# Mutating a minibinder against an HTH arsR-type domain-containing protein

Our target is an HTH arsR-type domain-containing protein.

Target sequence: MASRTSSPLVHPDTDDLDLFKIMSALTDETRLTIVVTLSVSPGLACSGFTQDVTASVLTRHFRVLREAGLIRQHDVGTRRFNTLRKEDLDQRFPGLLDLVLKESVGRVEPYVNAESA

Starting minibinder: MSLSELIKNASDEELEALVAAAAKERGGLSEREYRLGVIMFIYSLKQKKKNGDFSEKSVKKAFERFLKIFDDAAKQ

Modelled complex:
């Protein structure tokens, strides 16, 4: 492990979330699609996500979402998992995430990995 | 009619009018993207009202920040 500052990552608390930063993060079709995907498939936004966007571009989009406070990223080994910070968002901005999803579901198709069972 | 007055009592019909006006004025984004942005902006102004930070100057500044988000998103 290269990092030695694992005790309190300076992560904006729920009180530090900024609505305009969230707004900016969601004014992009790819990031909106990622959020919608995570809302119906928590924990599936890993490797093999989509092939239309390069890994570096995708990594940048996840960083924007993380810095806005919309997602939490968590590393397990070599894999990076993403989950919506739904409870934090509901606590700080009651009803906001629900509004976003209501206006997006049915109009933005979630990414669906073609995984053969 | 002032922006603050419109936002105070925005109905679904008034929201649709704002979305349509924003889309007509700016372009570059889908109507869905404009609608979402307007909805979140209205949400932000209701928060300001609850927090007692609702003045014409504060609302105008928030509106300018909001418009800049659209301009930046349309640019890339």
């Amino acid at each position: 492990m290269a990092s030695r500052t694992s005790s309190p990552l300076v992560h904006p608390d729920t009180d530090d979330l900024d609505l305009f930063k969230i707004m900016s993060a969601l004014t992009d079709e790819t990031r909106l699609t990622i959020v919608v995907t995570l809302s119906v498939s928590p924990g599936l936004a890993c490797s093999g996500f989509t092939q239309d966007v390069t890994a570096s571009v995708l990594t940048r989009h996840f960083r924007v979402l993380r810095e806005a406070g919309l997602i939490r990223q968590h590393d397990v080994g070599t894999r990076r998992f993403n989950t919506l910070r739904k409870e934090d968002l509901d606590q700080r901005f009651p009803g906001l995430l629900d509004l976003v999803l209501k206006e997006s579901v049915g109009r933005v198709e979630p990414y669906v990995n073609a995984e053969s069972a | 009619m002032s922006l603050s007055e419109l936002i105070k009592n925005a109905s679904d019909e008034e929201l649709e009018a704002l979305v349509a006006a924003a889309a007509k004025e700016r372009g570059g984004l889908s109507e869905r993207e404009y609608r979402l942005g307007v909805i979140m902006f209205i949400y932000s102004l209701k928060q300001k009202k609850k927090n007692g930070d609702f003045s014409e100057k504060s609302v105008k500044k928030a509106f300018e920040r909001f418009l800049k988000i659209f301009d930046d998103a349309a640019k890339q």

Every structure and binding effect we discuss comes from computation, not from laboratory measurement.

## S30E and F70V

With S30E and F70V in place, predicted binding is far weaker than for the starting design. The binder's loop residue S30 grazes target E29, while F70, in helix 4, rests on target T27. Glutamate may bring repulsion and valine may fall short, but the variant has no reliable pose to inspect.

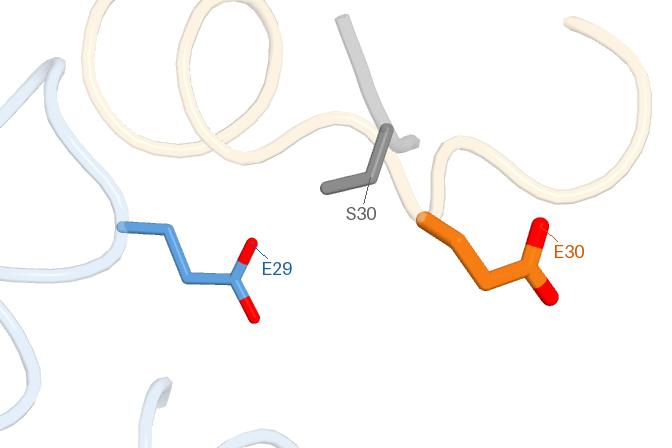
S30E near target E29, with the old side chain gray, the new one orange and target residues blue. Each close-up shows one of several predicted models, with close polar atoms joined by dashes; the text goes by what most predictions agree on, which may be fewer bonds.

## M40R and R65K

The M40R/R65K variant, modelled with the target, is seemingly a far weaker binder. Originally, M40 in the binder's helix 3 lies against target M23, L26 and V100, an oily spot for arginine's charge. Binder R65 forms a salt bridge with target D18 and leans on F20. Lysine keeps that charge, yet no convincing complex emerges.

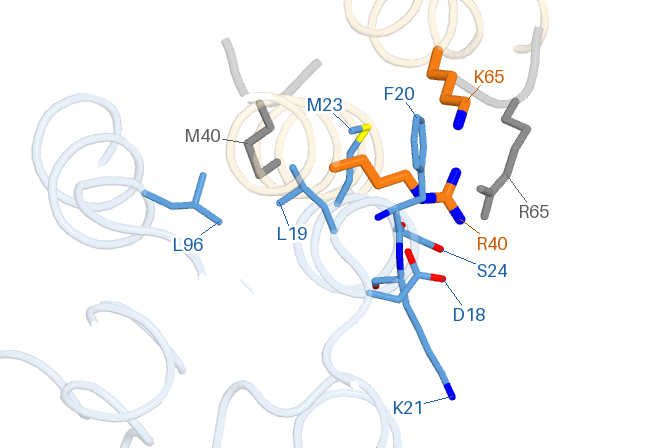
M40R and R65K overlaid on the earlier pose, by target D18, F20 and M23.

## R32K, R35Y, Y43L and R65L

R32K, R35Y, Y43L and R65L on the target: probably a large impairment, with the pose uncertain. Consider what we give up. Binder Y43 nestles among target L19, F93, P94 and L96, hydrogen-bonding to the F93 and P94 backbone, which leucine's side chain cannot do. The binder's R35 and R65 salt bridges, to target E103 and D18, also lose their charges.

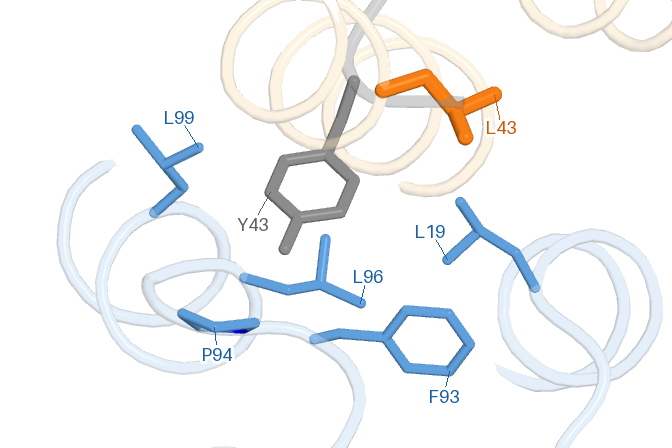
Y43L overlaid on the earlier pose, among target L19, F93, P94 and L96.

## R32P, L36R, Y43M and S44D

With R32P, L36R, Y43M and S44D, we expect much weaker binding, and the binder finds no dependable placement. Binder L36 normally touches target L32 and V100, and binder S44 touches target L19 and F20. Charging these nonpolar contacts could be costly, as could losing the tyrosine's hydroxyl.

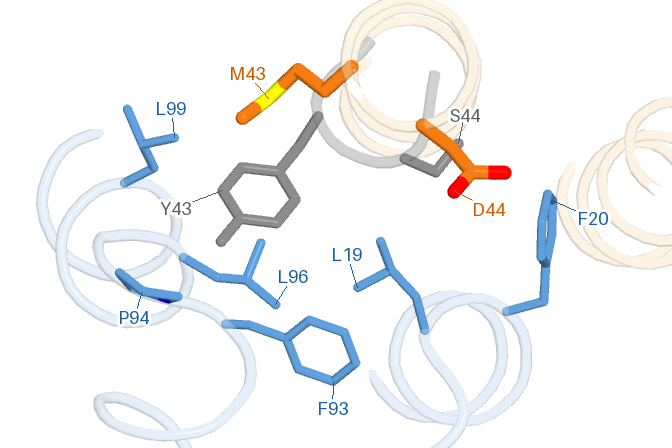
Y43M and S44D overlaid on the earlier pose, near target L19, F20 and F93.

## L36I and F66R

Modelled with the target, the L36I/F66R variant appears far weaker, with no settled pose. Isoleucine stays hydrophobic but branches closer to the backbone. Arginine replaces the binder's helix 4 ring against target M23, plausibly a poor exchange beside a nonpolar side chain.

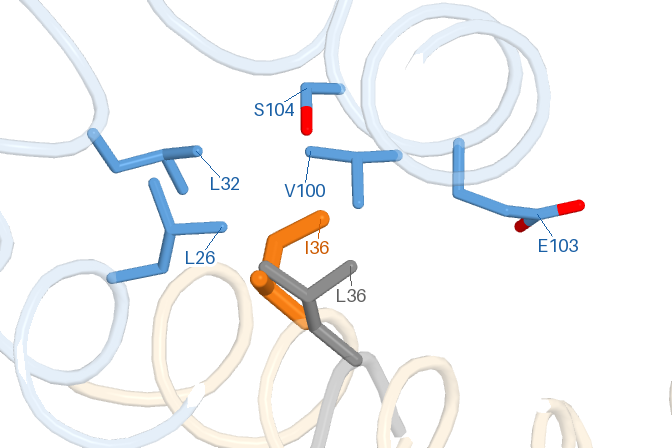
L36I beside target L26, L32 and V100.

## R65Y and F66R

For R65Y and F66R, the prediction is a large impairment, again without a trustworthy pose. Tyrosine cannot form a salt bridge with target D18, and the ring against target M23 is gone. Either loss could matter.

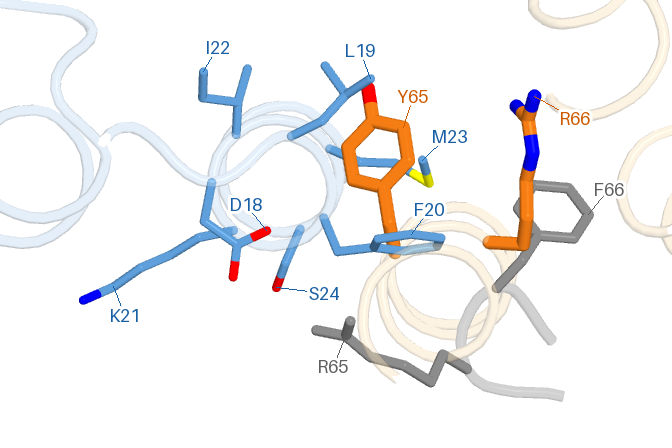
R65Y and F66R overlaid on the earlier pose, near target D18, F20 and M23.

## I69T and A73Q

With I69T and A73Q, predicted binding is weaker than for the best design so far, still our starting sequence. In helix 4, binder I69 spans target F20, M23, S24 and T27; threonine reaches only M23 and S24. Glutamine adds hydrogen bonds to target S24, which apparently do not compensate.

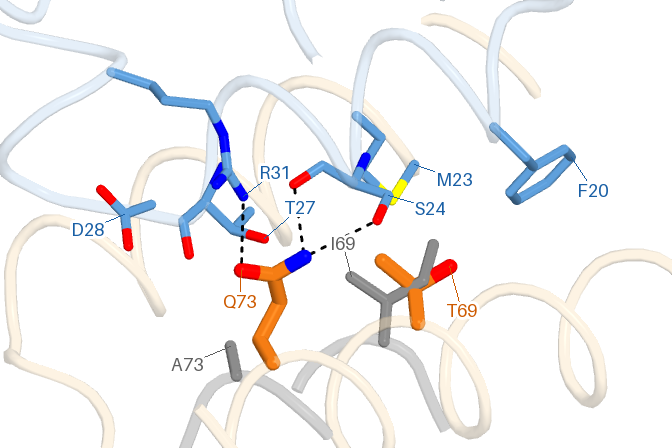
I69T and A73Q facing target F20, M23, S24 and T27.

## L36Y and F41Y

The L36Y/F41Y variant is seemingly a much weaker binder, and modelling leaves its position unresolved. Both mutations put hydroxyls at nonpolar contacts: binder L36 meets target L32 and V100, and binder F41 meets target F20. Extra bulk or polarity may be responsible.

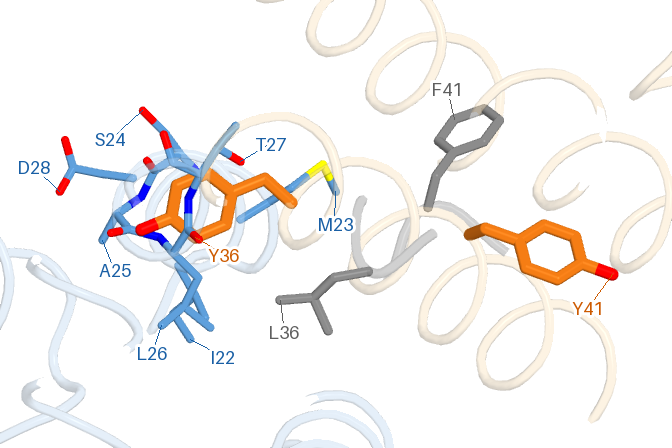
L36Y and F41Y overlaid on the earlier pose, near target M23, L26 and T27.

## R32G and E33K

R32G and E33K on the target: a predicted improvement. At the start of helix 3, glycine gives up the binder arginine's hydrogen bond to the target R107 backbone. But binder E33 sits near target E29, negative against negative, and lysine removes that mismatch while touching target T27 and E29. Binder Q47 also reaches target F93. Charge relief is a plausible explanation, though not isolated. We carry both mutations forward.

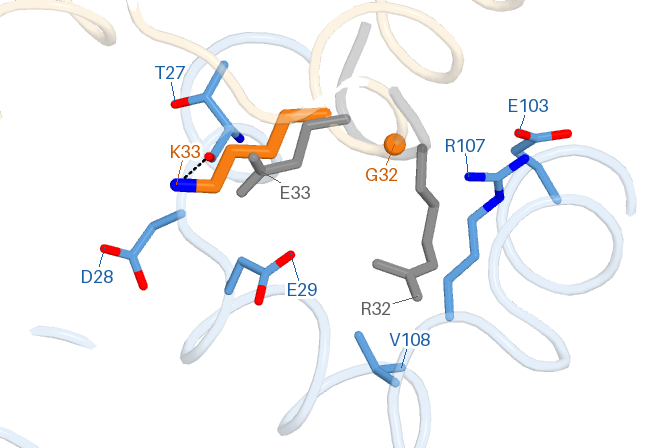
R32G and E33K near target T27, E29 and R107.

## G32W, K33W, S44M and I69N

With G32W, K33W, S44M and I69N, computed binding is far weaker than for the best design so far. The tryptophans add contacts, including target L32 and D28, and methionine reaches target L19. However, asparagine loses target F20 and M23, and binder M40 loses target I22 and L96. Perhaps the gains come at the expense of the central packing.

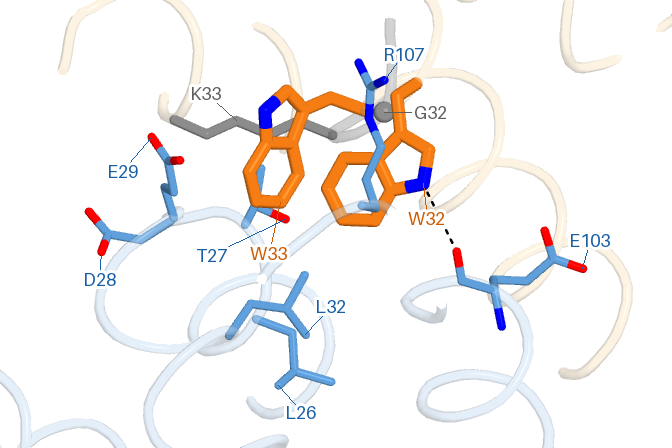
G32W and K33W beside target D28, E29, L32 and R107.

## L36I, Y43M, F66Y and Q76L

In the model, the L36I/Y43M/F66Y/Q76L variant looks far weaker and has no credible pose. The binder's terminal Q76 only brushes target D28, so we suspect the other sites more. Methionine, notably, cannot reproduce tyrosine's hydrogen bonds to the target's F93–P94 loop.

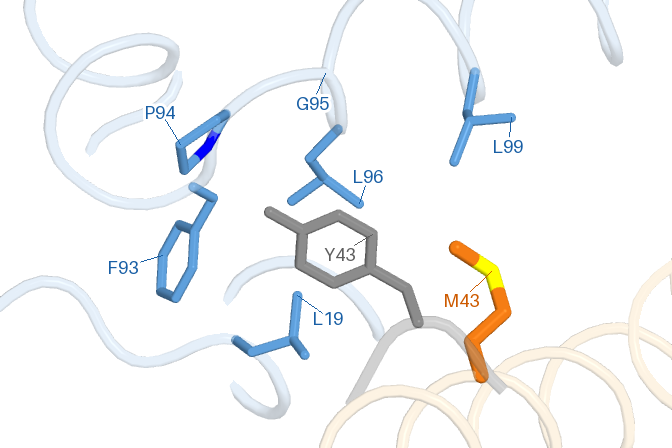
Y43M overlaid on the earlier pose, by target L19, F93, P94 and L96.

## R65Y and I69A

R65Y and I69A: probably a large impairment, with no clear placement predicted. Helix 4 loses the charge that pairs with target D18, and alanine is probably too short to cover target F20, M23 and S24 as isoleucine does.

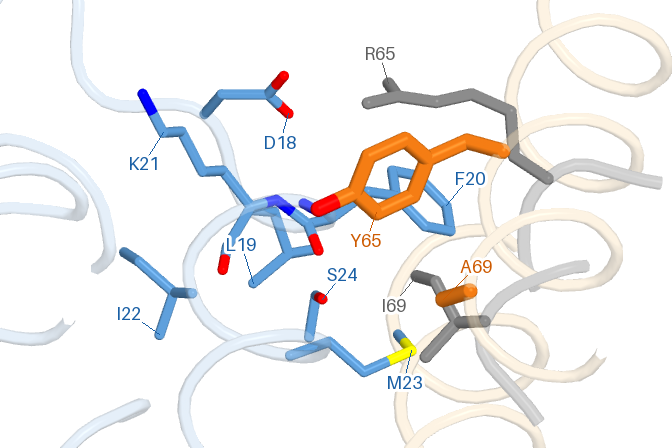
R65Y and I69A overlaid on the earlier pose, near target D18, F20 and S24.

## G37P, I39K, F41L and Q76N

With G37P, I39K, F41L and Q76N, predicted binding is far stronger than for the best design so far. Proline rests on target M23, which glycine hardly touches. Lysine lies along target L99 and E103, plausibly suiting both the greasy and the acidic neighbour, though no salt bridge appears. Leucine keeps target F20, and asparagine makes no lasting contact.

The binder's G32 backbone also hydrogen-bonds to target R107, while some packing on target L32, V100 and F20 disappears. We cannot credit any single mutation, and all four go forward.

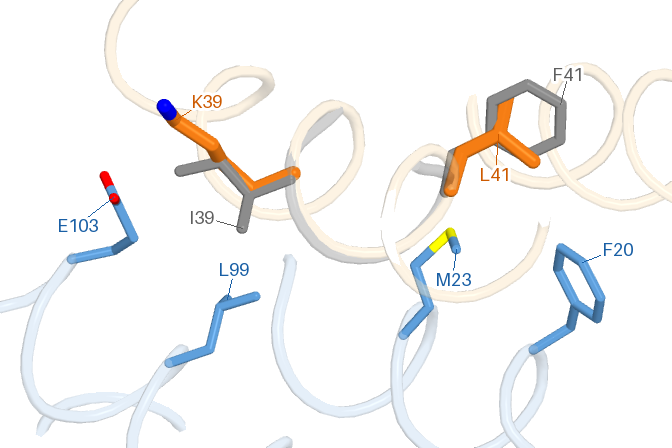
I39K and F41L against target F20, M23, L99 and E103.

## S30V and I69V

The S30V/I69V variant, modelled in complex, is seemingly a far weaker binder than that new best. Binder position 30 makes no persistent target contact either way. V69 keeps target M23 and S24, and even gains T27. The contacts do not explain this drop.

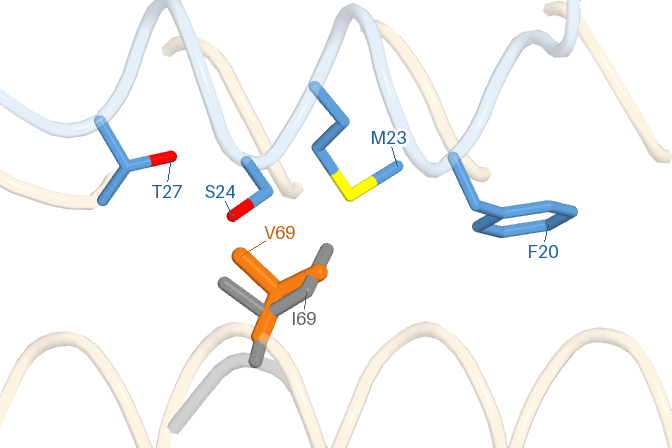
I69V facing target F20, M23, S24 and T27.

## K33I, R35F, R65V and F66L

K33I, R35F, R65V and F66L on the target: a large predicted impairment. The binder's I33 and F35 gain contact with target L32, and F35 removes a like-charge pairing with target R107. But V65 loses the bridge to target D18, L66 lets go of target M23, and binder G32 loses its hydrogen bond. Those losses seem to outweigh the gains.

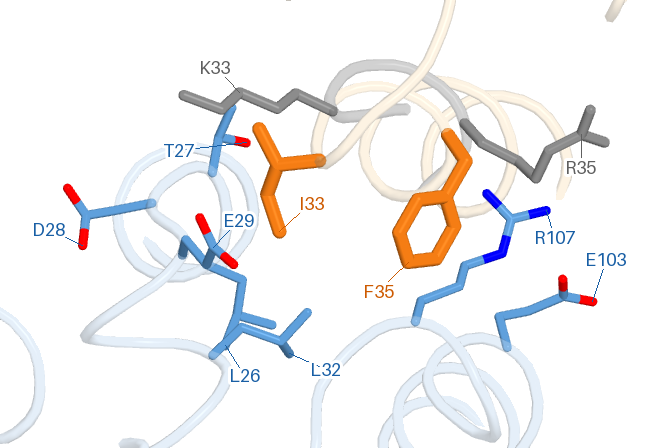
K33I and R35F near target E29, L32, E103 and R107.

## M40I and I69V

With M40I and I69V, we expect weaker binding than for the best design so far. Binder M40 now reaches target I22, M23 and L96, whereas isoleucine touches L19 and M23. V69 keeps its partners. Methionine's long, flexible chain may fit this hollow better, though valine could share the blame.

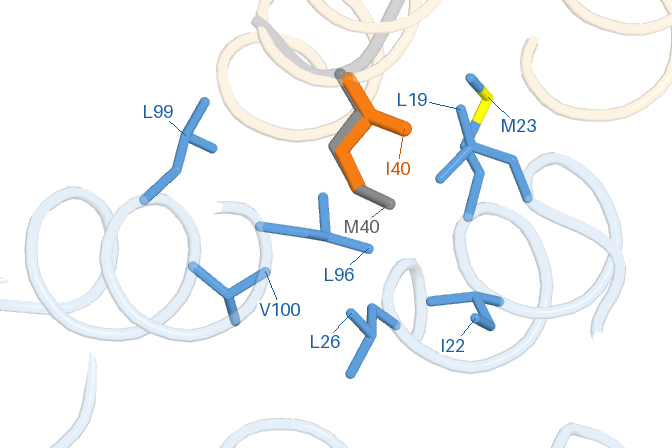
M40I among target L19, I22, M23 and L96.

## L3E, K8L, M40I and S44L

The L3E/K8L/M40I/S44L variant models as a far weaker binder. Binder positions 3 and 8, in helix 1, have no regular target contact. L44 packs against target L19 and F20, but binder L41 and A62 lose F20, and I40 misses target I22. The larger residue at 44 may be displacing its neighbours.

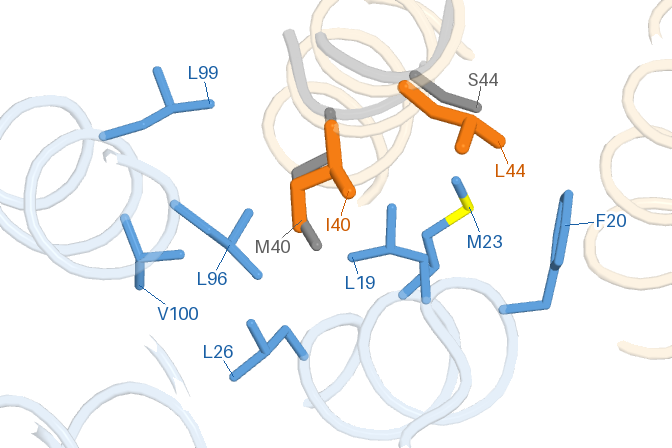
M40I and S44L near target L19, F20, M23 and L96.

## What this target wants from a binder

Our overall best combines R32G, E33K, G37P, I39K, F41L and Q76N. It has a confidently modelled interface and is predicted to bind far better than the start.

Final minibinder: MSLSELIKNASDEELEALVAAAAKERGGLSEGKYRLPVKMLIYSLKQKKKNGDFSEKSVKKAFERFLKIFDDAAKN

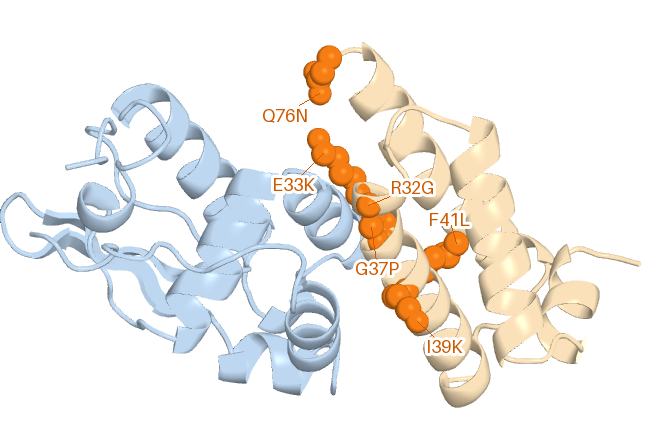
The final complex, with the target pale blue, the binder pale orange and mutated side chains as orange spheres.

The predictions favor a hydrophobic centre with polar anchors, bearing in mind that no mutation is tested alone. In the binder's helix 3, they favor leucine at 36 against target L26 and V100, proline at 37 and flexible methionine at 40 against M23, and leucine at 41 against F20. Tyrosine at 43 offers both a ring and hydrogen bonds to the target's F93–P94 loop. Lysines at binder 33 and 39 suit the acidic surroundings of target E29 and E103, and glycine suffices at 32.

In helix 4, they favor arginine at 65 for target D18, phenylalanine at 66 for M23, and isoleucine at 69 for M23 and S24.

They argue against charges at binder 36, 40, 44 or 66, against enlarging S44 or shrinking I69, and against trading the Y43 and R65 anchors for extra contacts at the rim.